# Design review: a minibinder for the Aphidini dyslexia susceptibility protein

The target is the dyslexia susceptibility protein from Aphidini, or possibly one domain of it.

Target sequence: MTELNYIGAVSAYSHGIKLSPKMAILYLNRSKAQVQMNNYHKAVEDATTALELMVPAVEGNVGWRAEAYYNRGRALVELNTAHLAVDELKLALTLAPDRADVYGPELQRAMGLAPEHERALNKSRELD

Starting minibinder: MSKAEKAIKIFSKIFNTVKDTASPEQIKKLFDVLKKLKKLKEKGNNFDSLKIKKLIKDIINIAFP

All structures and binding outcomes here were computed, not measured.

## Helix contacts from target Leu93 to Gln108

Trial 1 combined V18A and I60L, and was predicted to weaken binding. Binder position 18 only grazed target Gln108, whether it held valine or alanine. In the binder's third helix, Leu60 rested on target Leu93 as Ile60 had, but binder Phe64 lost its packing against Gln108. Leucine branches farther from the backbone than isoleucine and may have shifted the local fit, although the smaller Ala18 could also have been responsible. The starting sequence remained the working design.

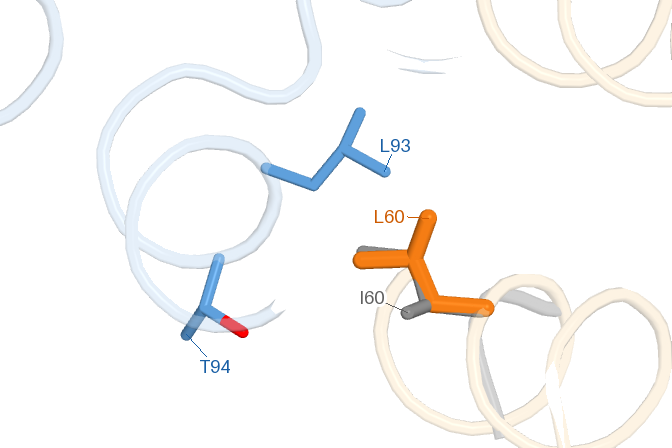
The I60L change beside target Leu93 and Thr94, with the old side chain in gray, the new one in orange and target residues in blue. Only one of the repeated predictions is pictured each time, with dashes for its possible hydrogen bonds; the discussion ignores those that don't recur across predictions.

In trial 2, T17N and K57N came out behind in the prediction. Thr17, in the binder's first helix, had lain against target Gly104, Pro105 and Gln108, with a backbone hydrogen bond to Gln108. Asn17 lost both that bond and the Gly104 contact, while binder position 57 stayed at the fringe of target Thr94. Glycine has no side chain and leaves a shallow patch on the target helix, which threonine's branched shape probably covered better than asparagine's amide.

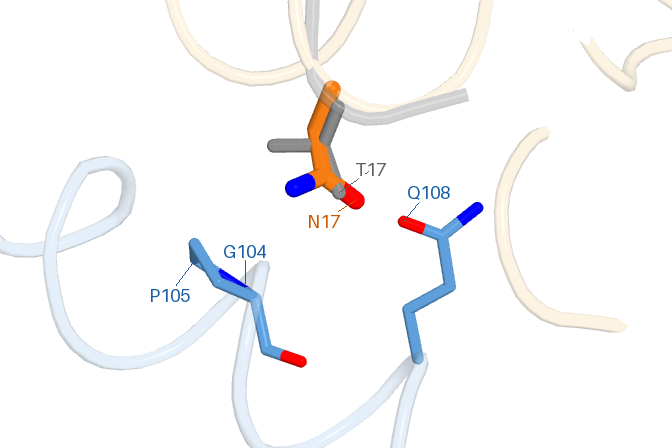
The T17N change with target Gly104, Pro105 and Gln108.

With I14M and T21Q in trial 3, predicted affinity was lower. Binder Ile14 had packed on target Ala100, and the longer methionine reached Leu93 and Pro97 as well. In the loop after the first helix, binder Gln21 kept the hydrogen bond that Thr21 had made to target Gln108, but the binder's terminal Pro65 lost its backbone hydrogen bond to target Lys90. The extra reach brought no net benefit, perhaps because both new side chains were more flexible and costlier to hold in place.

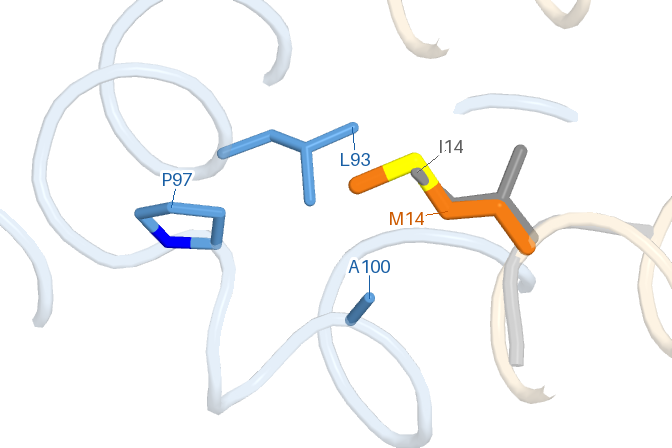
The I14M change with target Leu93, Pro97 and Ala100.

Trial 4 paired F11H with T17V and was predicted to strengthen binding. Binder position 11 had no lasting contact with the target before or after. Val17 preserved threonine's packing on target Gly104, Pro105 and Gln108, along with the backbone hydrogen bond. Valine has nearly the same shape, with a methyl in place of the hydroxyl, which plausibly suited this largely nonpolar patch, though a contribution from His11 could not be excluded. Binder Pro65 again lost its bond to target Lys90, so that bond appeared dispensable. This variant became the working design.

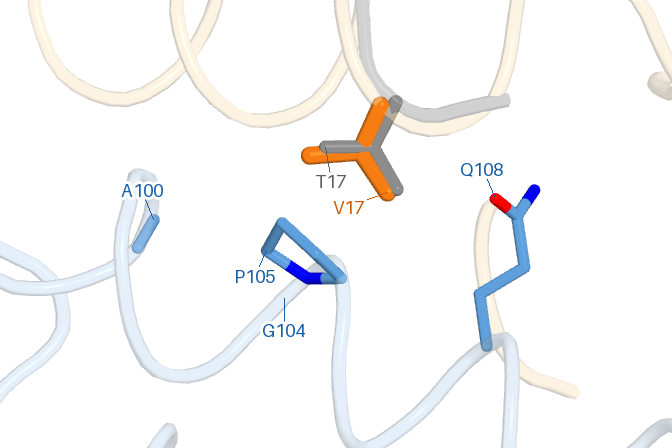
The T17V change with target Ala100, Gly104, Pro105 and Gln108.

For trial 5, I14V and T21I were predicted to diminish binding. Shortened to valine, binder position 14 hardly reached target Ala100. Binder Ile21 leaned on target Gln108 but had no hydroxyl to keep the threonine's hydrogen bond. Either the looser packing or the missing polar partner could have accounted for the decline.

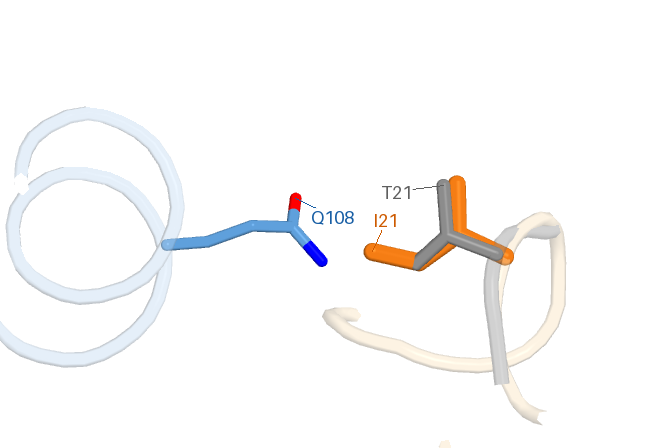
The T21I change beside target Gln108.

## Around target Leu93, Thr94 and Pro97

Trial 6, with I10M and I60Y, came out far behind in the prediction. Binder Ile10 had packed on the target's Pro97–Asp98 loop, and binder Ile60 on target Leu93. The variant could not be placed reliably on the target, so its contacts were unknown. A tyrosine ring may have been too bulky beside Leu93, but the loss of Ile10 was an equally open explanation.

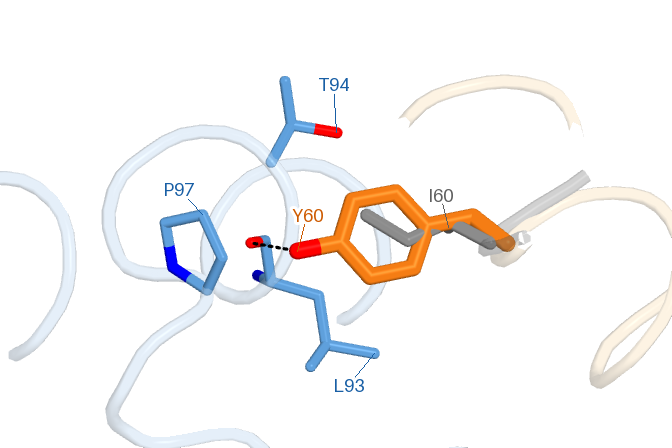
The I60Y change with target Leu93, Thr94 and Pro97.

Predicted affinity was higher in trial 7, which introduced N45L and K57I. Binder position 45, in a loop, made no steady contact with the target in either form, and Ile57 gave up the faint contact that binder Lys57 had with target Thr94. The contacts did not explain the gain, which might have arisen within the binder's own fold. Both changes passed into the working design.

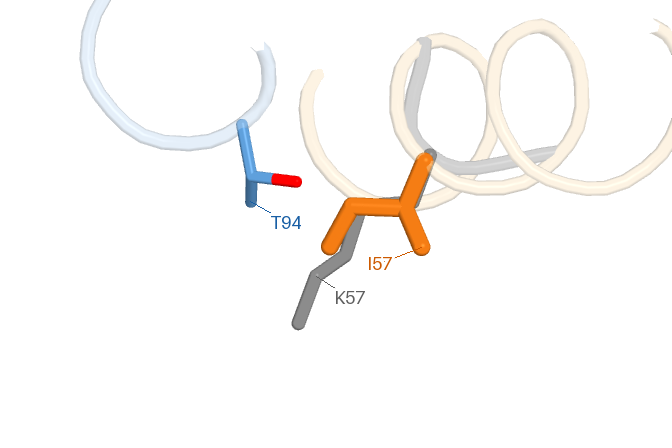
The K57I change near target Thr94.

In trial 8, I10K and I60F were predicted to weaken binding severely. No trustworthy binding arrangement emerged once the binder's isoleucines against target Pro97, Asp98 and Leu93 were replaced. Lysine might in principle have paired with Asp98, and phenylalanine kept position 60 hydrophobic, yet the combination fared poorly. As in trial 6, crowding by a ring was plausible but could not be separated from the change at position 10.

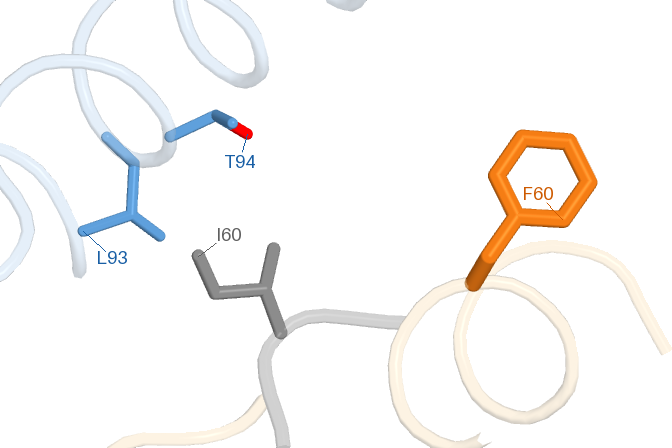
The I60F change with target Leu93 and Thr94, the variant laid onto the earlier design's pose.

## The Gly104 patch and the binder's tail

Trial 9 brought together V17Q and I60L, and predicted affinity was much lower. Binder Gln17 still lay on target Gly104 and Pro105, but lost valine's packing and backbone hydrogen bond with Gln108. Binder Leu60 stayed on target Leu93, while binder Phe64 slipped off Gly104. Together with trial 2, this suggested that amide side chains fitted position 17 poorly. I60L had also accompanied a lost Phe64 contact in trial 1, so it may have shared the blame.

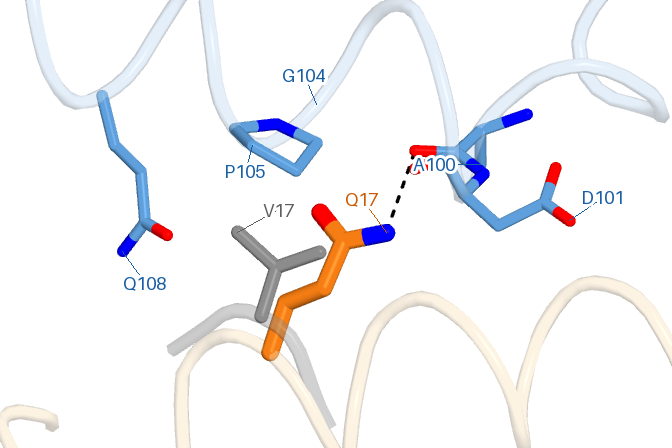
The V17Q change with target Ala100, Asp101, Gly104, Pro105 and Gln108.

V17I and F47L, in trial 10, left predicted binding about the same. Binder Ile17 reproduced valine's contacts with target Gly104, Pro105 and Gln108, including the backbone hydrogen bond. Position 47, in a binder loop, had no steady target contact either way, and binder Lys13 picked up packing on target Ala100. Like threonine and valine, isoleucine branches at the beta carbon, and that shape seemed to preserve the fit. The working design kept Val17.

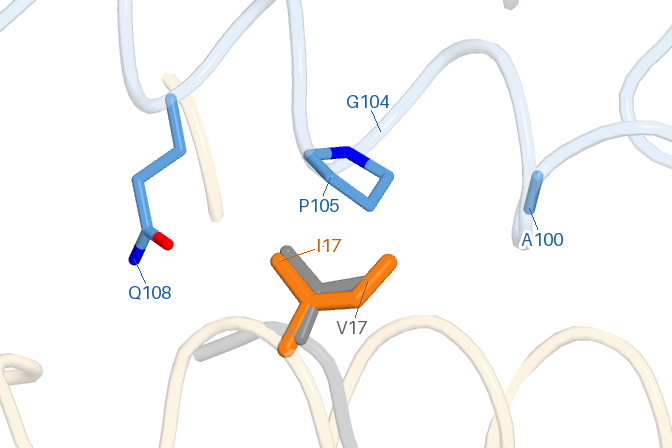
The V17I change with target Ala100, Gly104, Pro105 and Gln108.

Trial 11 made K13N and F64W, which were predicted to diminish binding sharply. Binder Lys13 had formed a salt bridge with target Asp101, packed against it, and hydrogen bonded to the backbone of Asp98. The short, neutral asparagine only brushed Ala100 and Asp101. In the binder's tail, Trp64 retained phenylalanine's backbone hydrogen bond to target Lys90 and its packing on Leu93, Gly104, Leu107 and Met111. It traded packing on Gln108 for a hydrogen bond, while binder Val17 lost its own bond to that residue. Removing the charge pair was a likely cost, and the larger ring may have added to it.

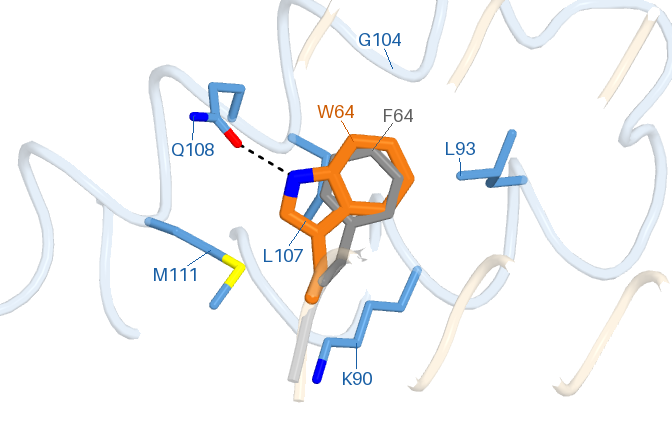
The F64W change with target Lys90, Leu93, Gly104, Leu107, Gln108 and Met111.

The prediction put trial 12, I60K with F64M, far behind the working design. Binder Ile60 and Phe64 had both covered target Leu93, with the ring extending to Leu107 and Met111, and without them the binder's position was too uncertain to assign contacts. A charge beside Leu93 and a flexible chain in place of the ring probably undermined the same hydrophobic cluster.

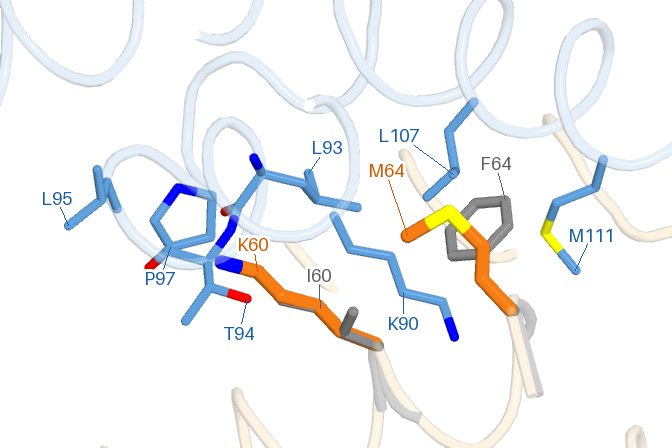
The F64M and I60K changes with target Lys90, Leu93, Thr94, Pro97, Leu107 and Met111, the variant laid onto the earlier design's pose.

## The acidic patch at target Asp98 and Asp101

In trial 13, K13E and I57T were predicted to weaken binding. Binder Glu13 lost lysine's salt bridge to target Asp101 and its hydrogen bond to the Asp98 backbone, leaving only glancing contact with Ala100 and Asp101. A negative charge near these aspartates was likely to be repelled. Binder position 57 had no steady target contact as either residue, though the threonine might have undone part of the gain from trial 7.

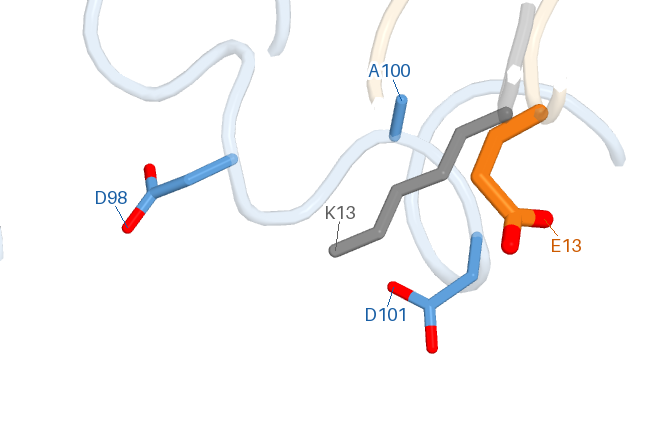
The K13E change with target Asp98, Ala100 and Asp101.

Trial 14 carried I10V and K13H, and also came out behind in the prediction. The smaller binder Val10 held on to target Pro97 but no longer reached Asp98. Binder His13 packed on target Ala100 and Asp101 without lysine's salt bridge or hydrogen bond. Histidine is shorter and mostly uncharged at neutral pH. Every replacement for Lys13 had lost these polar interactions, which pointed to a need for both reach and positive charge, although none was tested alone.

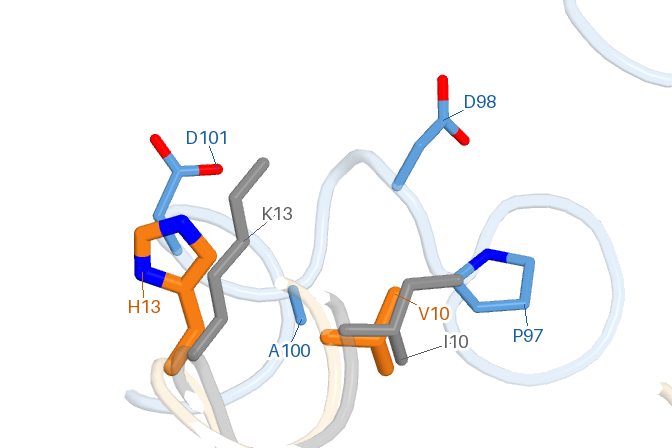
The K13H and I10V changes with target Pro97, Asp98, Ala100 and Asp101.

## Outlying positions and the Leu107–Met111 surface

F15Y and F47D, in trial 15, were predicted to boost binding. Neither binder position 15, in the first helix, nor position 47, in a loop, made steady contact with the target before or after. Both became more polar, which could have favored the binder's fold, but the interface contacts offered no explanation. The working design took on both changes.

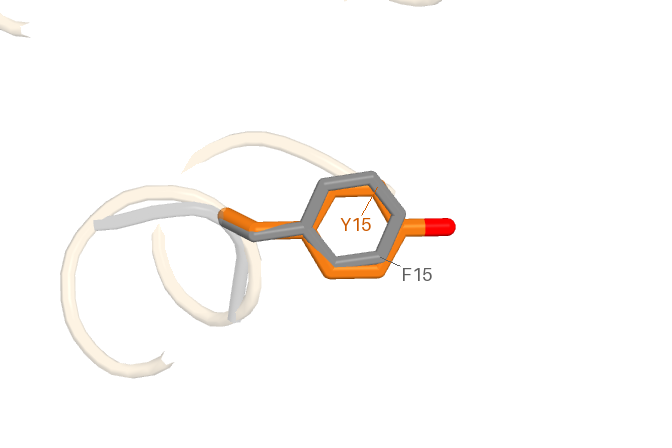
The F15Y change, with no target residue close enough to be drawn.

Trial 16 combined V17I and F64L, and predicted affinity was lower. Binder Ile17 again matched valine's contacts, and binder Lys13 gained packing on target Ala100. Binder Leu64 still touched target Leu107, Gln108 and Met111, but lost Leu93, Gly104 and the backbone hydrogen bond to Lys90. Since V17I had appeared harmless in trial 10, the likelier cause was that leucine could not span the surface the ring had covered.

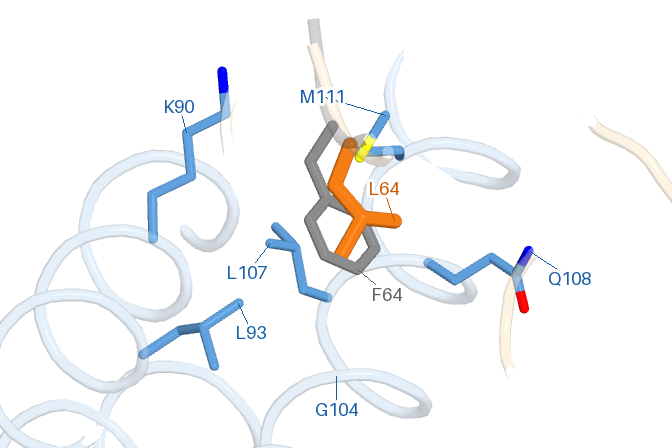
The F64L change with target Lys90, Leu93, Gly104, Leu107, Gln108 and Met111.

## The complex and the target's preferences

The best design was that of trial 15, carrying F11H, F15Y, T17V, N45L, F47D and K57I. It came out far ahead of the start in the prediction, with a confidently modelled interface. Among the changed residues, only Val17 made steady contact with the target.

Final sequence: MSKAEKAIKIHSKIYNVVKDTASPEQIKKLFDVLKKLKKLKEKGLNDDSLKIKKLIIDIINIAFP

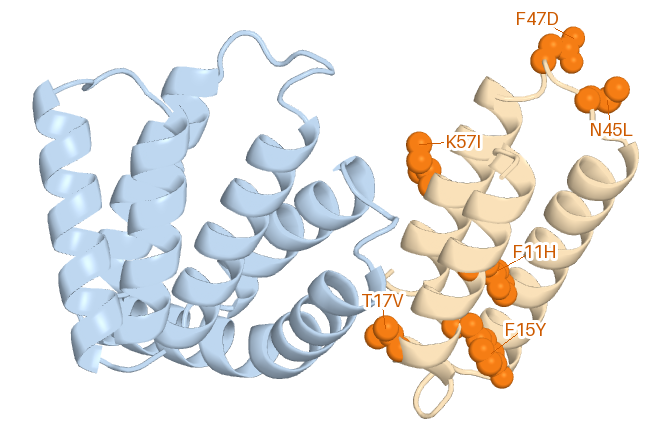
The whole final complex, with the target in pale blue, the binder in pale orange and side chains that differ from the start as orange spheres.

Because changes came in pairs, the preferences at single positions were inferred. The predictions favored a hydrophobic cluster around target Leu93, with binder Phe64 spanning to Gly104, Leu107, Gln108 and Met111, and binder Ile60 against Leu93 and Thr94. They favored valine or isoleucine at binder position 17 over target Gly104 and Pro105, and a long, positive Lys13 facing target Asp101 and the Asp98 backbone. Around these, binder Ile10 covered target Pro97 and Asp98, Ile14 met Ala100, and Thr21 hydrogen bonded to Gln108. Binder Ile56 also packed on target Pro97 but was never varied.

The predictions disfavored variants with amides at binder position 17, a neutral or acidic residue at 13, or a ring, a charge or even leucine at 60. The same held for every replacement tried at 10, 14, 21 and 64. What they favored overall was keeping these contact residues, making position 17 nonpolar while preserving its branched shape, and seeking further gains outside the interface.